Antibody mutations at the surface of a bacterial ABM domain protein

An arginine projects from a helix at the center of this site on the target, a bacterial ABM domain-containing protein. Around it lie alanine-rich helical surfaces, a loop carrying aspartate and proline, and a nearby strand.

Target sequence: MNYATIWEFLVPEDQQAAFEAAYGPDGPWARLFAQAPGFLEVRLLRSREQAGRYFTIDRWQSAAAFENFKSSFAGEYQALDQQLEGLASSEVPVGAFEEWPGQEDVR

Starting antibody Fv: VH: QVQLVQSGAEVKKPGASVKVSCKASGYTFTDDYINWVRQAPGQGLEWMGDILPGLNMIQYDKKFQGRVTMTRDTSISTAYMELSRLRSDDTAVYYCARAVMPYGGAISFDVWGQGTTVTVSS VL: DIQMTQSPSFLSASVGDRVTITCRASQGINNLLAWYQQKPEKAPKRLIYAASILSSGVPSRFSGSGSGTEFTLTISSLQPEDFATYYCQQLYGFTYTFGQGTKLEIK

Predicted complex (target, then binder):
Amino acid sequence: MNYATIWEFLVPEDQQAAFEAAYGPDGPWARLFAQAPGFLEVRLLRSREQAGRYFTIDRWQSAAAFENFKSSFAGEYQALDQQLEGLASSEVPVGAFEEWPGQEDVR
Amino acid sequence: QVQLVQSGAEVKKPGASVKVSCKASGYTFTDDYINWVRQAPGQGLEWMGDILPGLNMIQYDKKFQGRVTMTRDTSISTAYMELSRLRSDDTAVYYCARAVMPYGGAISFDVWGQGTTVTVSS
Amino acid sequence: DIQMTQSPSFLSASVGDRVTITCRASQGINNLLAWYQQKPEKAPKRLIYAASILSSGVPSRFSGSGSGTEFTLTISSLQPEDFATYYCQQLYGFTYTFGQGTKLEIK
Repeated sequence: MNYATIWEFLVPEDQQAAFEAAYGPDGPWARLFAQAPGFLEVRLLRSREQAGRYFTIDRWQSAAAFENFKSSFAGEYQALDQQLEGLASSEVPVGAFEEWPGQEDVR
Repeated sequence: QVQLVQSGAEVKKPGASVKVSCKASGYTFTDDYINWVRQAPGQGLEWMGDILPGLNMIQYDKKFQGRVTMTRDTSISTAYMELSRLRSDDTAVYYCARAVMPYGGAISFDVWGQGTTVTVSS
Repeated sequence: DIQMTQSPSFLSASVGDRVTITCRASQGINNLLAWYQQKPEKAPKRLIYAASILSSGVPSRFSGSGSGTEFTLTISSLQPEDFATYYCQQLYGFTYTFGQGTKLEIK
């Protein structure tokens, strides 16, 4: 089963453009993850109901792929996390999930 | 439609500087890296560096470190590359290109500017 | 510093031929490789990304394969518009390097 991790962020108005660049699907987090086998994509969701509220969804082919990423890229992860410190006022894990099979992204 | 439109050709003397612009349209300029690539006459493609406009995150290839400066103006969706202390072997076409990570794929350059010819001659 | 070596540097072929261009990386780059086509006095055009995924609008006669250090671009039946210079590019790590190019000419 595909595996997803989800995070919630609250982001001050003056940081939102920078946050979206950092956490978006073409940003530095996605670039880091893409070096690991089994990474699928990053999705960034912006709330329509609460300004400055975002979710990230990081998708992997399996839980094992994500665990291997964490062990293989721990130093790079920590360095990027440090570089991006302070963009969000709140960062809360929503959790880890298994995706229902049979859905492909539609263009 | 995604487009990158570059400034016009430049002729420079050795020791001068050149600043090439790359104006983006058709997407959110702040979200995607802009890369700079050059090509000397009859030669291959050479990556120079990139910038993420939304964070002003910049990296340079070590060959150009100390001579290249990449900047942007997010209010007009424009990236800039400045190369200083020009030499005759800096004569090339300079391209900007957008880097994307398509769904299920890896990073690549999907849209390129038309190129800017810089000629350095004494 | 990941070096990319293309072979051959020049290739002469006829319309209808099957051609293969190879690209070798100096270290493992997973599937983080793209192929570009460049015609004289034009910007490069992306053909393939992730080593094997065909860009939208690129004819199905183009295909890519490989992972790790060895990669191949194949054109199954050359058309007149395919005579161009072809470049591979690695996008692993922090810097991106191109192969030296393969010029494909009419025999």

Residues are numbered sequentially along each chain, and those called heavy or light belong to the antibody. All structures and binding outcomes here are computed predictions, not measurements.

In the starting complex, target Arg31 forms a salt bridge with heavy Asp50, hydrogen-bonds to light Tyr96, and lies against heavy Tyr33 and Ile107. Heavy Leu52, Leu55 and Met57 cover a largely nonpolar patch around target Ala21 and Pro28. Heavy CDR3 runs from target Asp26 to Glu41, while the light chain meets target Gln35. Each mutant is built on and compared with the incumbent, the best design so far.

1. Heavy Leu52 to Arg, with heavy Met101 to Asp, is expected to reduce affinity greatly. In the incumbent, the leucine rests on target Ala21 and Pro28, while the methionine covers target Ala30 and Ala34 and hydrogen-bonds through its backbone to Asp26. The mutant cannot be placed reliably, so its contacts are unknown. Charged groups probably suit these nonpolar surfaces poorly, though either mutation could be responsible.

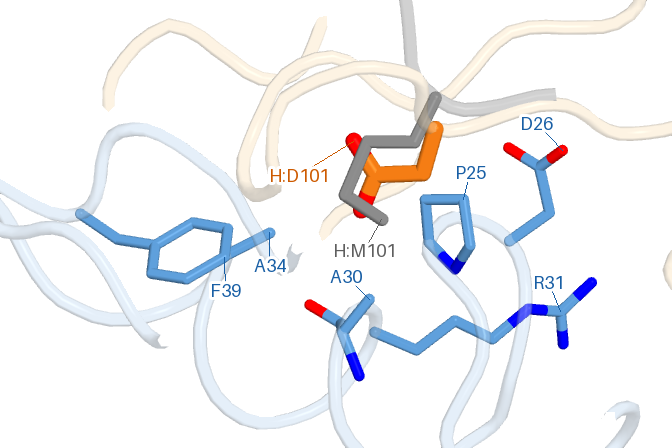
Heavy Met101 to Asp is laid onto the incumbent's pose, with the old side chain gray, the new one orange, and target residues including Asp26, Ala30 and Ala34 blue. The close-ups each come from a single predicted structure, whose polar contacts are dashed; a bond that most other predictions lack is treated as absent in the text.

2. Heavy Val100 to Ala, with light Tyr96 to His, gives a much poorer predicted binder. Valine sits against target Asp26, which alanine hardly reaches. Histidine keeps the tyrosine's hydrogen bond to target Arg31 but loses its packing there. Thinner packing at one or both positions may explain the drop.

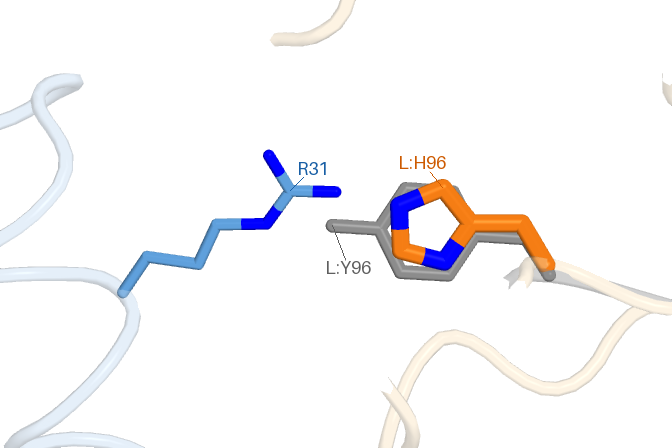
Light Tyr96 to His is shown beside target Arg31.

3. Heavy Asp32 to His is expected to enhance affinity, and this mutant becomes the incumbent. Both side chains lie against target Asp26, but aspartate brings a negative charge close to another, so relief of repulsion is the likely benefit. Elsewhere, heavy Tyr103 gains contact with target Leu40, and heavy Gly104 forms a backbone-to-backbone hydrogen bond with the same residue. Heavy Leu55 trades target Leu87 for Pro28.

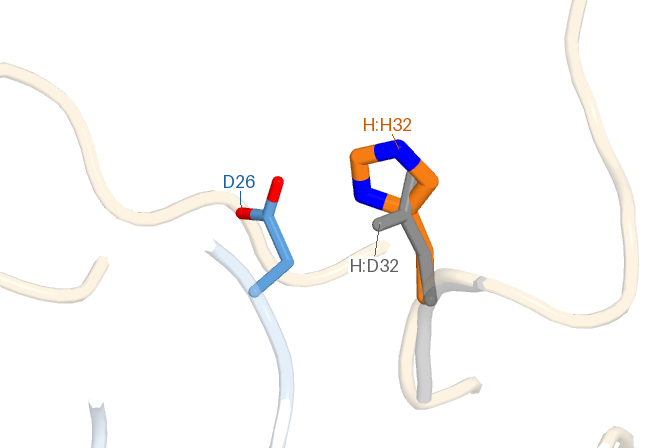
Heavy Asp32 to His is shown beside target Asp26.

4. Heavy Gly105 to Leu, with light Phe94 to Ser, is computed to be strongly unfavorable. The glycine skims target Ala34, Phe39 and Leu40, and the phenylalanine lies against target Arg31 and Gln35. Neither replacement holds a consistent contact. The antibody shifts, and heavy Tyr103 and Gly104 lose their hold on target Leu40. Crowding by leucine and loss of the aromatic ring are both plausible causes.

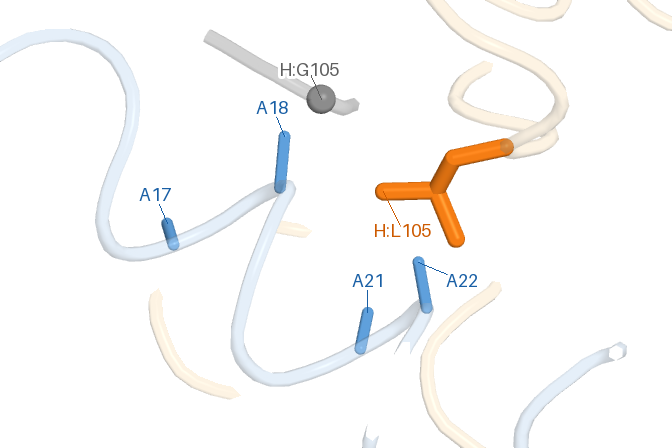
Heavy Gly105 to Leu is shown with the incumbent laid onto the new pose, alongside target Ala17, Ala18, Ala21 and Ala22.

5. Heavy Tyr103 to Arg, with light Tyr92 to Leu, leaves predicted affinity about the same, so the incumbent stays. Arginine forms a salt bridge with target Glu41 but also approaches the positive target Arg43 and Arg59. Leucine fits more closely against target Gln35, while the bond from heavy Gly104 to target Leu40 disappears. Gains and losses seem to cancel: a new charge must be judged against all its neighbors.

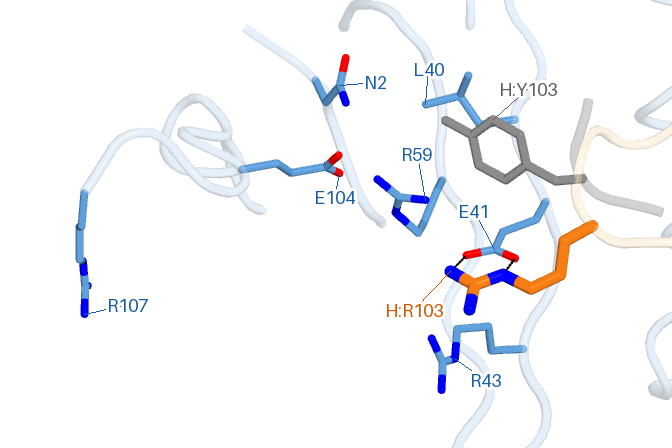
Heavy Tyr103 to Arg is shown among target residues including Leu40, Glu41, Arg43 and Arg59.

6. Heavy Thr30 to Leu, with light Tyr96 to Val, gives a better predicted binder, and both mutations are carried forward. Leucine only grazes target Ala17 and Ala21, the latter already within the threonine's reach. Valine gives up the tyrosine's hydrogen bond and packing with target Arg31, while the backbone of light Gly93 gains a hydrogen bond to target Gln35. These contacts do not readily explain the gain, but the tyrosine is evidently dispensable here.

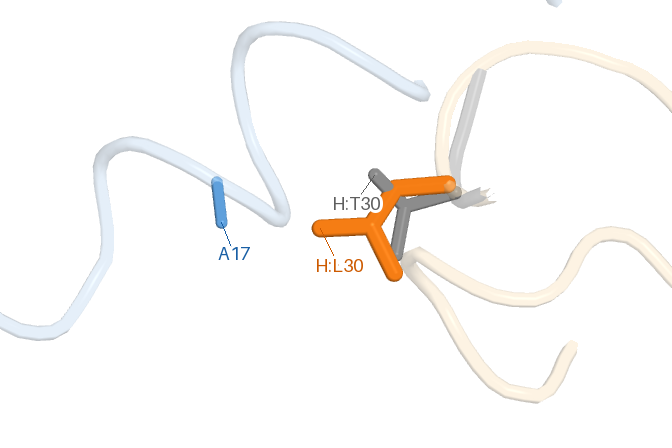
Heavy Thr30 to Leu is shown near target Ala17.

7. Heavy Gly104 to His, with light Tyr92 to Phe, is expected to hurt. Histidine preserves the backbone hydrogen bond to target Leu40, and phenylalanine meets target Gln35 more fully than tyrosine does. The contacts show no obvious penalty. One possibility is that the heavy loop prefers a backbone shape that glycine adopts most easily.

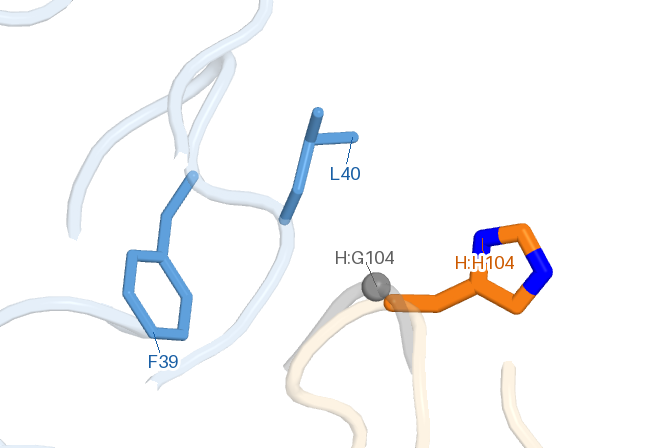
Heavy Gly104 to His is shown with target Phe39 and Leu40.

8. The mutant combining heavy His32 to Ser and heavy Gly104 to Tyr is expected to be a weaker binder. The short serine retains little of the histidine's contact with target Asp26. The new tyrosine keeps the backbone bond to target Leu40, but neighboring heavy Tyr103 no longer rests on that leucine. Either loss of packing could contribute.

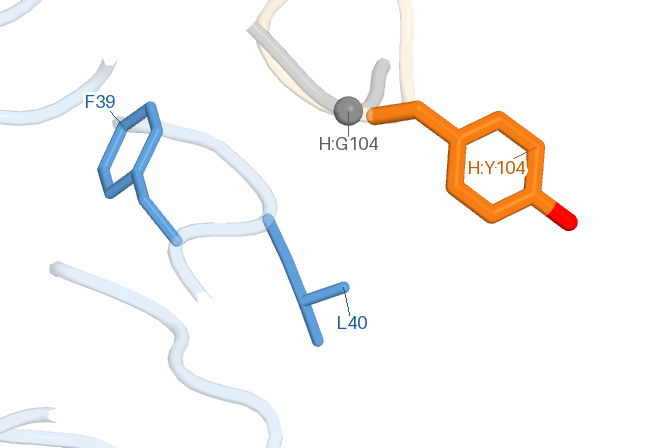
Heavy Gly104 to Tyr is shown with target Phe39 and Leu40.

9. Heavy Leu55 to Ile is computed to be roughly neutral and is not kept. Leucine spans target Ala18, Ala21, Ala22, Pro28 and Leu84, whereas isoleucine, which branches closer to the backbone, retains only Ala18 and Ala22. The narrower footprint has no clear cost, suggesting that nonpolar character matters more here than exact shape.

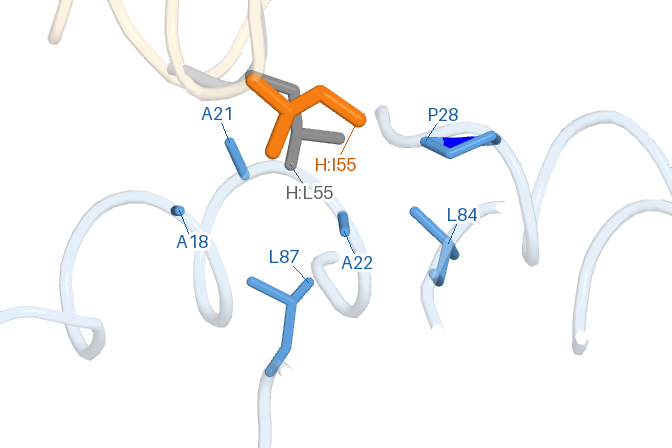
Heavy Leu55 to Ile is shown among target Ala18, Ala21, Ala22, Pro28, Leu84 and Leu87.

10. Light Tyr92 to Pro is expected to make little difference, and the incumbent stands. Tyrosine only brushes target Gln35 and Phe73, and proline still brushes Gln35. Light Asn30 loses its hydrogen bond to the backbone of target Gln35. Neither that bond nor the tyrosine ring appears essential.

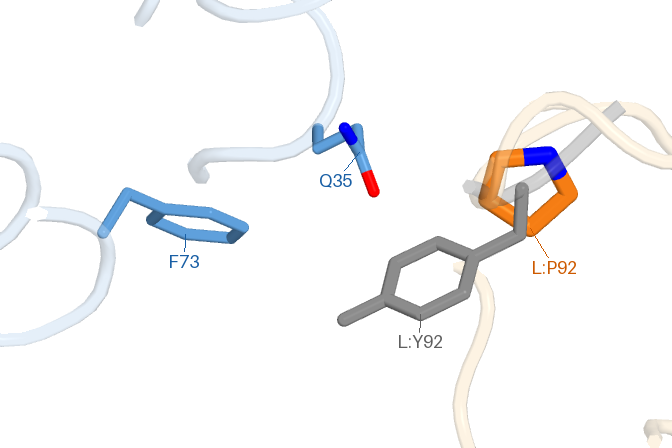
Light Tyr92 to Pro is shown with target Gln35 and Phe73.

11. Heavy Leu52 to Ala, with heavy Met101 to Tyr, yields a far poorer predicted binder. No dependable arrangement of the complex emerges, so only the old contacts offer guidance. Alanine may be too small to cover target Ala21 and Pro28, and tyrosine too bulky for the methionine's place against target Ala30, Arg31 and Ala34. As in mutant 1, the two effects cannot be separated.

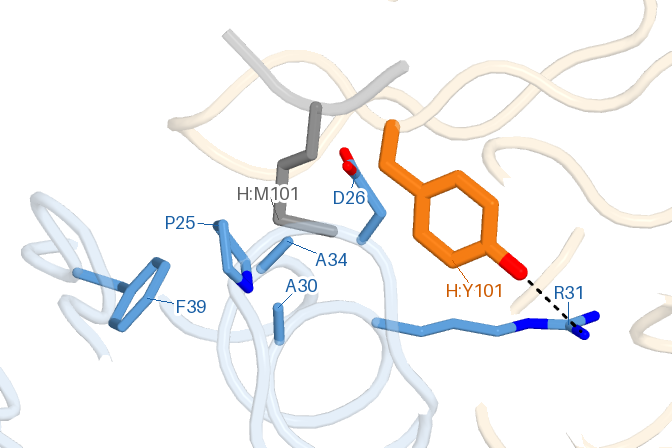
Heavy Met101 to Tyr is shown with target residues including Asp26, Ala30, Arg31 and Ala34.

12. Heavy Gly104 to Thr is expected to reduce affinity. The backbone hydrogen bond to target Leu40 is lost, threonine finds no lasting contact, and heavy Tyr103 also comes away from that leucine. This single mutation isolates the position. Together with mutants 7 and 8, it suggests that glycine's small size or backbone freedom helps the loop settle against the target strand.

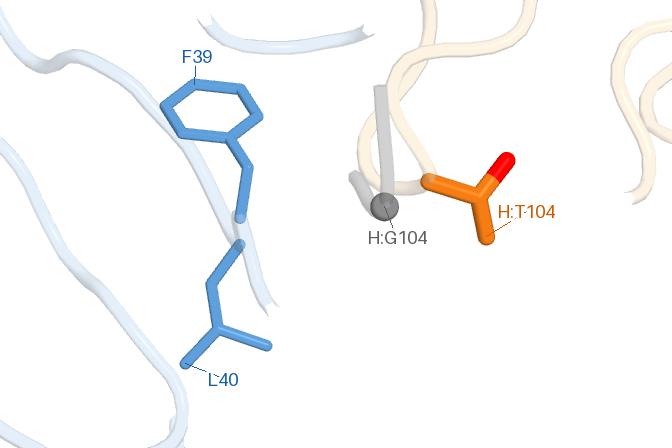
Heavy Gly104 to Thr is shown with target Phe39 and Leu40.

13. Heavy Asp31 to Ala, with heavy Leu52 to Trp, is expected to hurt considerably. Heavy position 31 touches the target only lightly in either form. Tryptophan keeps the leucine's contacts with target Ala21 and Pro28 and adds Ala22, but heavy Leu55 loses target Ala18 and Ala22. The large ring may displace its neighbor, and new contacts elsewhere, including a backbone hydrogen bond from light Phe94 to target Arg31, do not compensate.

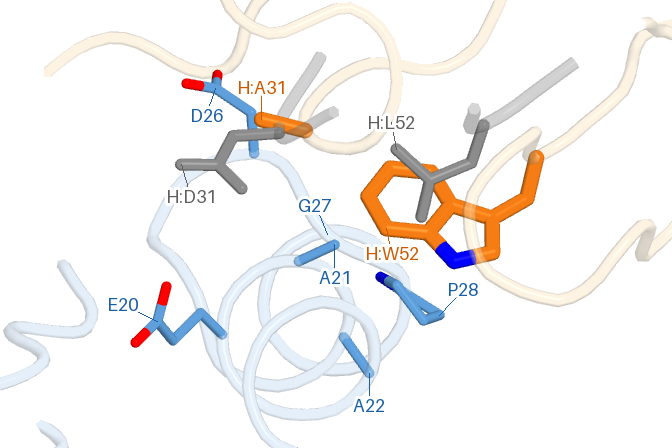
Heavy Leu52 to Trp and Asp31 to Ala are shown with target Glu20, Ala21, Ala22, Asp26, Gly27 and Pro28.

14. With light Tyr92 to His and light Gly93 to Asp, the antibody is expected to be a much weaker binder. The glycine's backbone bond to target Gln35 disappears and the pose changes, leaving histidine against target Glu67 and aspartate just within its reach. The heavy chain loses contacts with target Leu40 and Leu84. Since light position 92 tolerates proline, suspicion falls on the aspartate, although it is not tested alone.

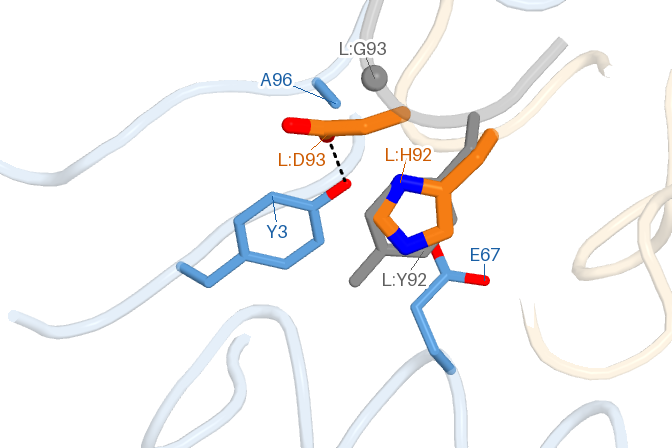
Light Gly93 to Asp and Tyr92 to His are shown with the incumbent laid onto the new pose, near target Tyr3, Glu67 and Ala96.

15. Heavy Gly54 to Glu, with heavy Gly104 to His, is computed to be highly unfavorable. Where glycine makes only faint contact, glutamate lies across target Ala17, Ala18 and Ala21 and hydrogen-bonds to the Ala18 backbone. However, heavy Leu52 loses target Ala21, and heavy Leu55 loses target Leu84. Histidine again keeps the backbone bond to target Leu40. A charge intruding on the nonpolar patch may add to the cost of replacing heavy Gly104.

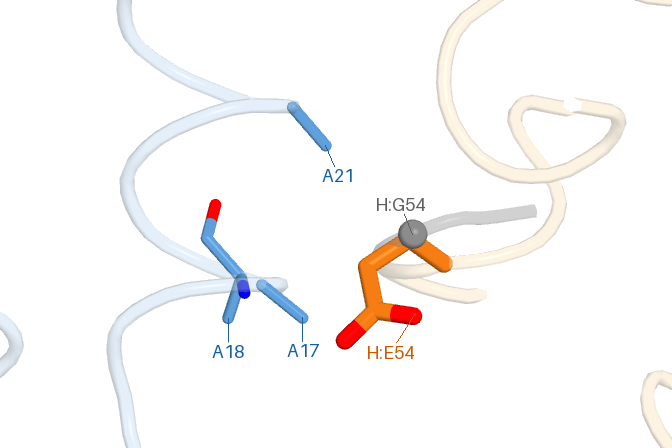
Heavy Gly54 to Glu is shown with target Ala17, Ala18 and Ala21.

16. Light Leu91 to Trp gives a comparable predicted binder and is not adopted. Tryptophan lies against target Arg31 and Gln35, which leucine scarcely reaches, and light Phe94 also gains contact with target Gln35. There appears to be room for a large ring, but the added contact brings no clear benefit.

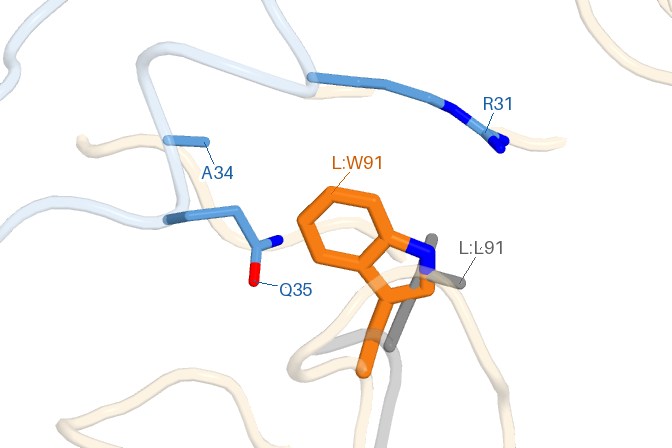
Light Leu91 to Trp is shown with target Arg31, Ala34 and Gln35.

17. Heavy Met101 to Ile, with heavy Pro102 to Glu, is expected to enhance affinity, and both pass into the incumbent. Isoleucine keeps the backbone bond to target Asp26 and the contacts with Ala30 and Arg31, and now also packs against Asp26. It leaves target Ala34, which heavy Ile107 takes up in place of target Arg31. Glutamate just reaches target Leu40, whereas proline has no regular partner. A closer nonpolar fit or a loop freed from proline's constraint could account for the gain.

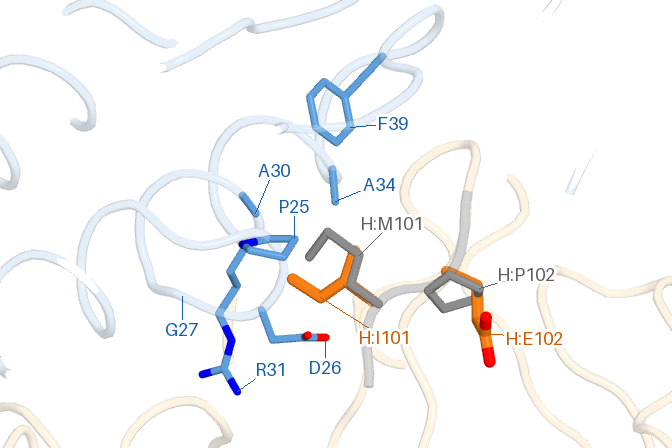
Heavy Met101 to Ile and Pro102 to Glu are shown with target residues including Asp26, Ala30, Arg31 and Ala34.

18. Heavy His32 to Arg, with heavy Ala99 to Leu, leaves expected affinity essentially unchanged, and neither is kept. Arginine maintains the packing against target Asp26 and adds a salt bridge. Leucine exchanges the alanine's marginal contact with target Asp26 for one with Arg31. Removing the repulsion at heavy position 32 may matter more than adding attraction, unless the leucine masks a benefit.

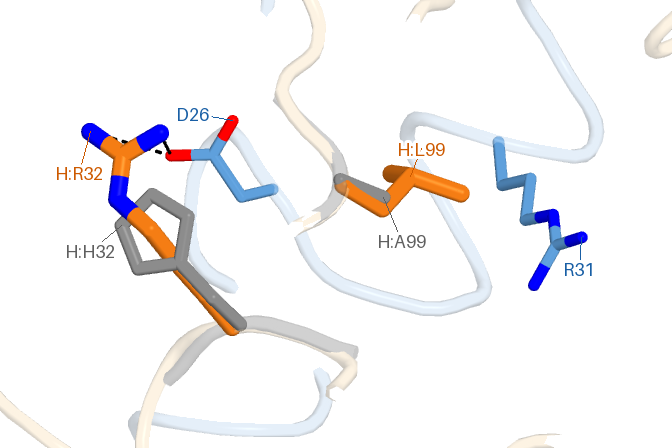
Heavy His32 to Arg and Ala99 to Leu are shown with target Asp26 and Arg31.

The best design overall is mutant 17, a far better predicted binder than the start, with a confidently modelled interface. It carries heavy Thr30 to Leu, Asp32 to His, Met101 to Ile and Pro102 to Glu, together with light Tyr96 to Val.

Final antibody Fv: VH: QVQLVQSGAEVKKPGASVKVSCKASGYTFLDHYINWVRQAPGQGLEWMGDILPGLNMIQYDKKFQGRVTMTRDTSISTAYMELSRLRSDDTAVYYCARAVIEYGGAISFDVWGQGTTVTVSS VL: DIQMTQSPSFLSASVGDRVTITCRASQGINNLLAWYQQKPEKAPKRLIYAASILSSGVPSRFSGSGSGTEFTLTISSLQPEDFATYYCQQLYGFTVTFGQGTKLEIK

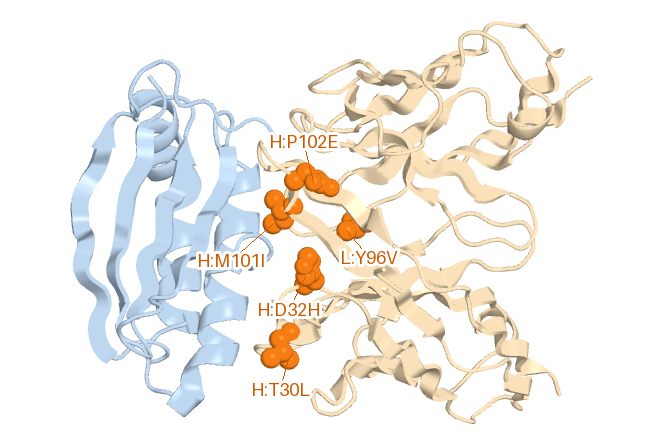
The whole final complex is shown with the target pale blue, the antibody pale orange, and side chains that differ from the start as orange spheres.

The predictions favor a binder that meets target Arg31 with an acidic partner, heavy Asp50, and surrounds it with aromatic and aliphatic side chains: heavy Tyr33, heavy Ile101 and light Phe94. Beside target Asp26, they favor a heavy residue 32 that is not acidic and is large enough to pack, such as histidine. The patch around target Ala21 and Pro28 suits medium-sized nonpolar residues, supplied by heavy Leu52, Met57, and leucine or isoleucine at heavy position 55.

Backbone contacts complete the modelled interface. Heavy Gly104 bonds to target Leu40, with heavy Tyr103 packed alongside, and light Gly93 bonds to target Gln35. Glycine is favored at both positions, with firmer evidence at heavy 104. Light positions 91 and 92 allow more variety.

The predictions argue against a negative charge next to target Asp26 and against replacing heavy Gly104. Less certainly, because the evidence comes from paired mutations, they disfavor charge or large size changes at heavy 52 and 101, bulky or acidic replacements for heavy Gly54, heavy Gly105 and light Gly93, and trimming heavy Val100 or light Phe94.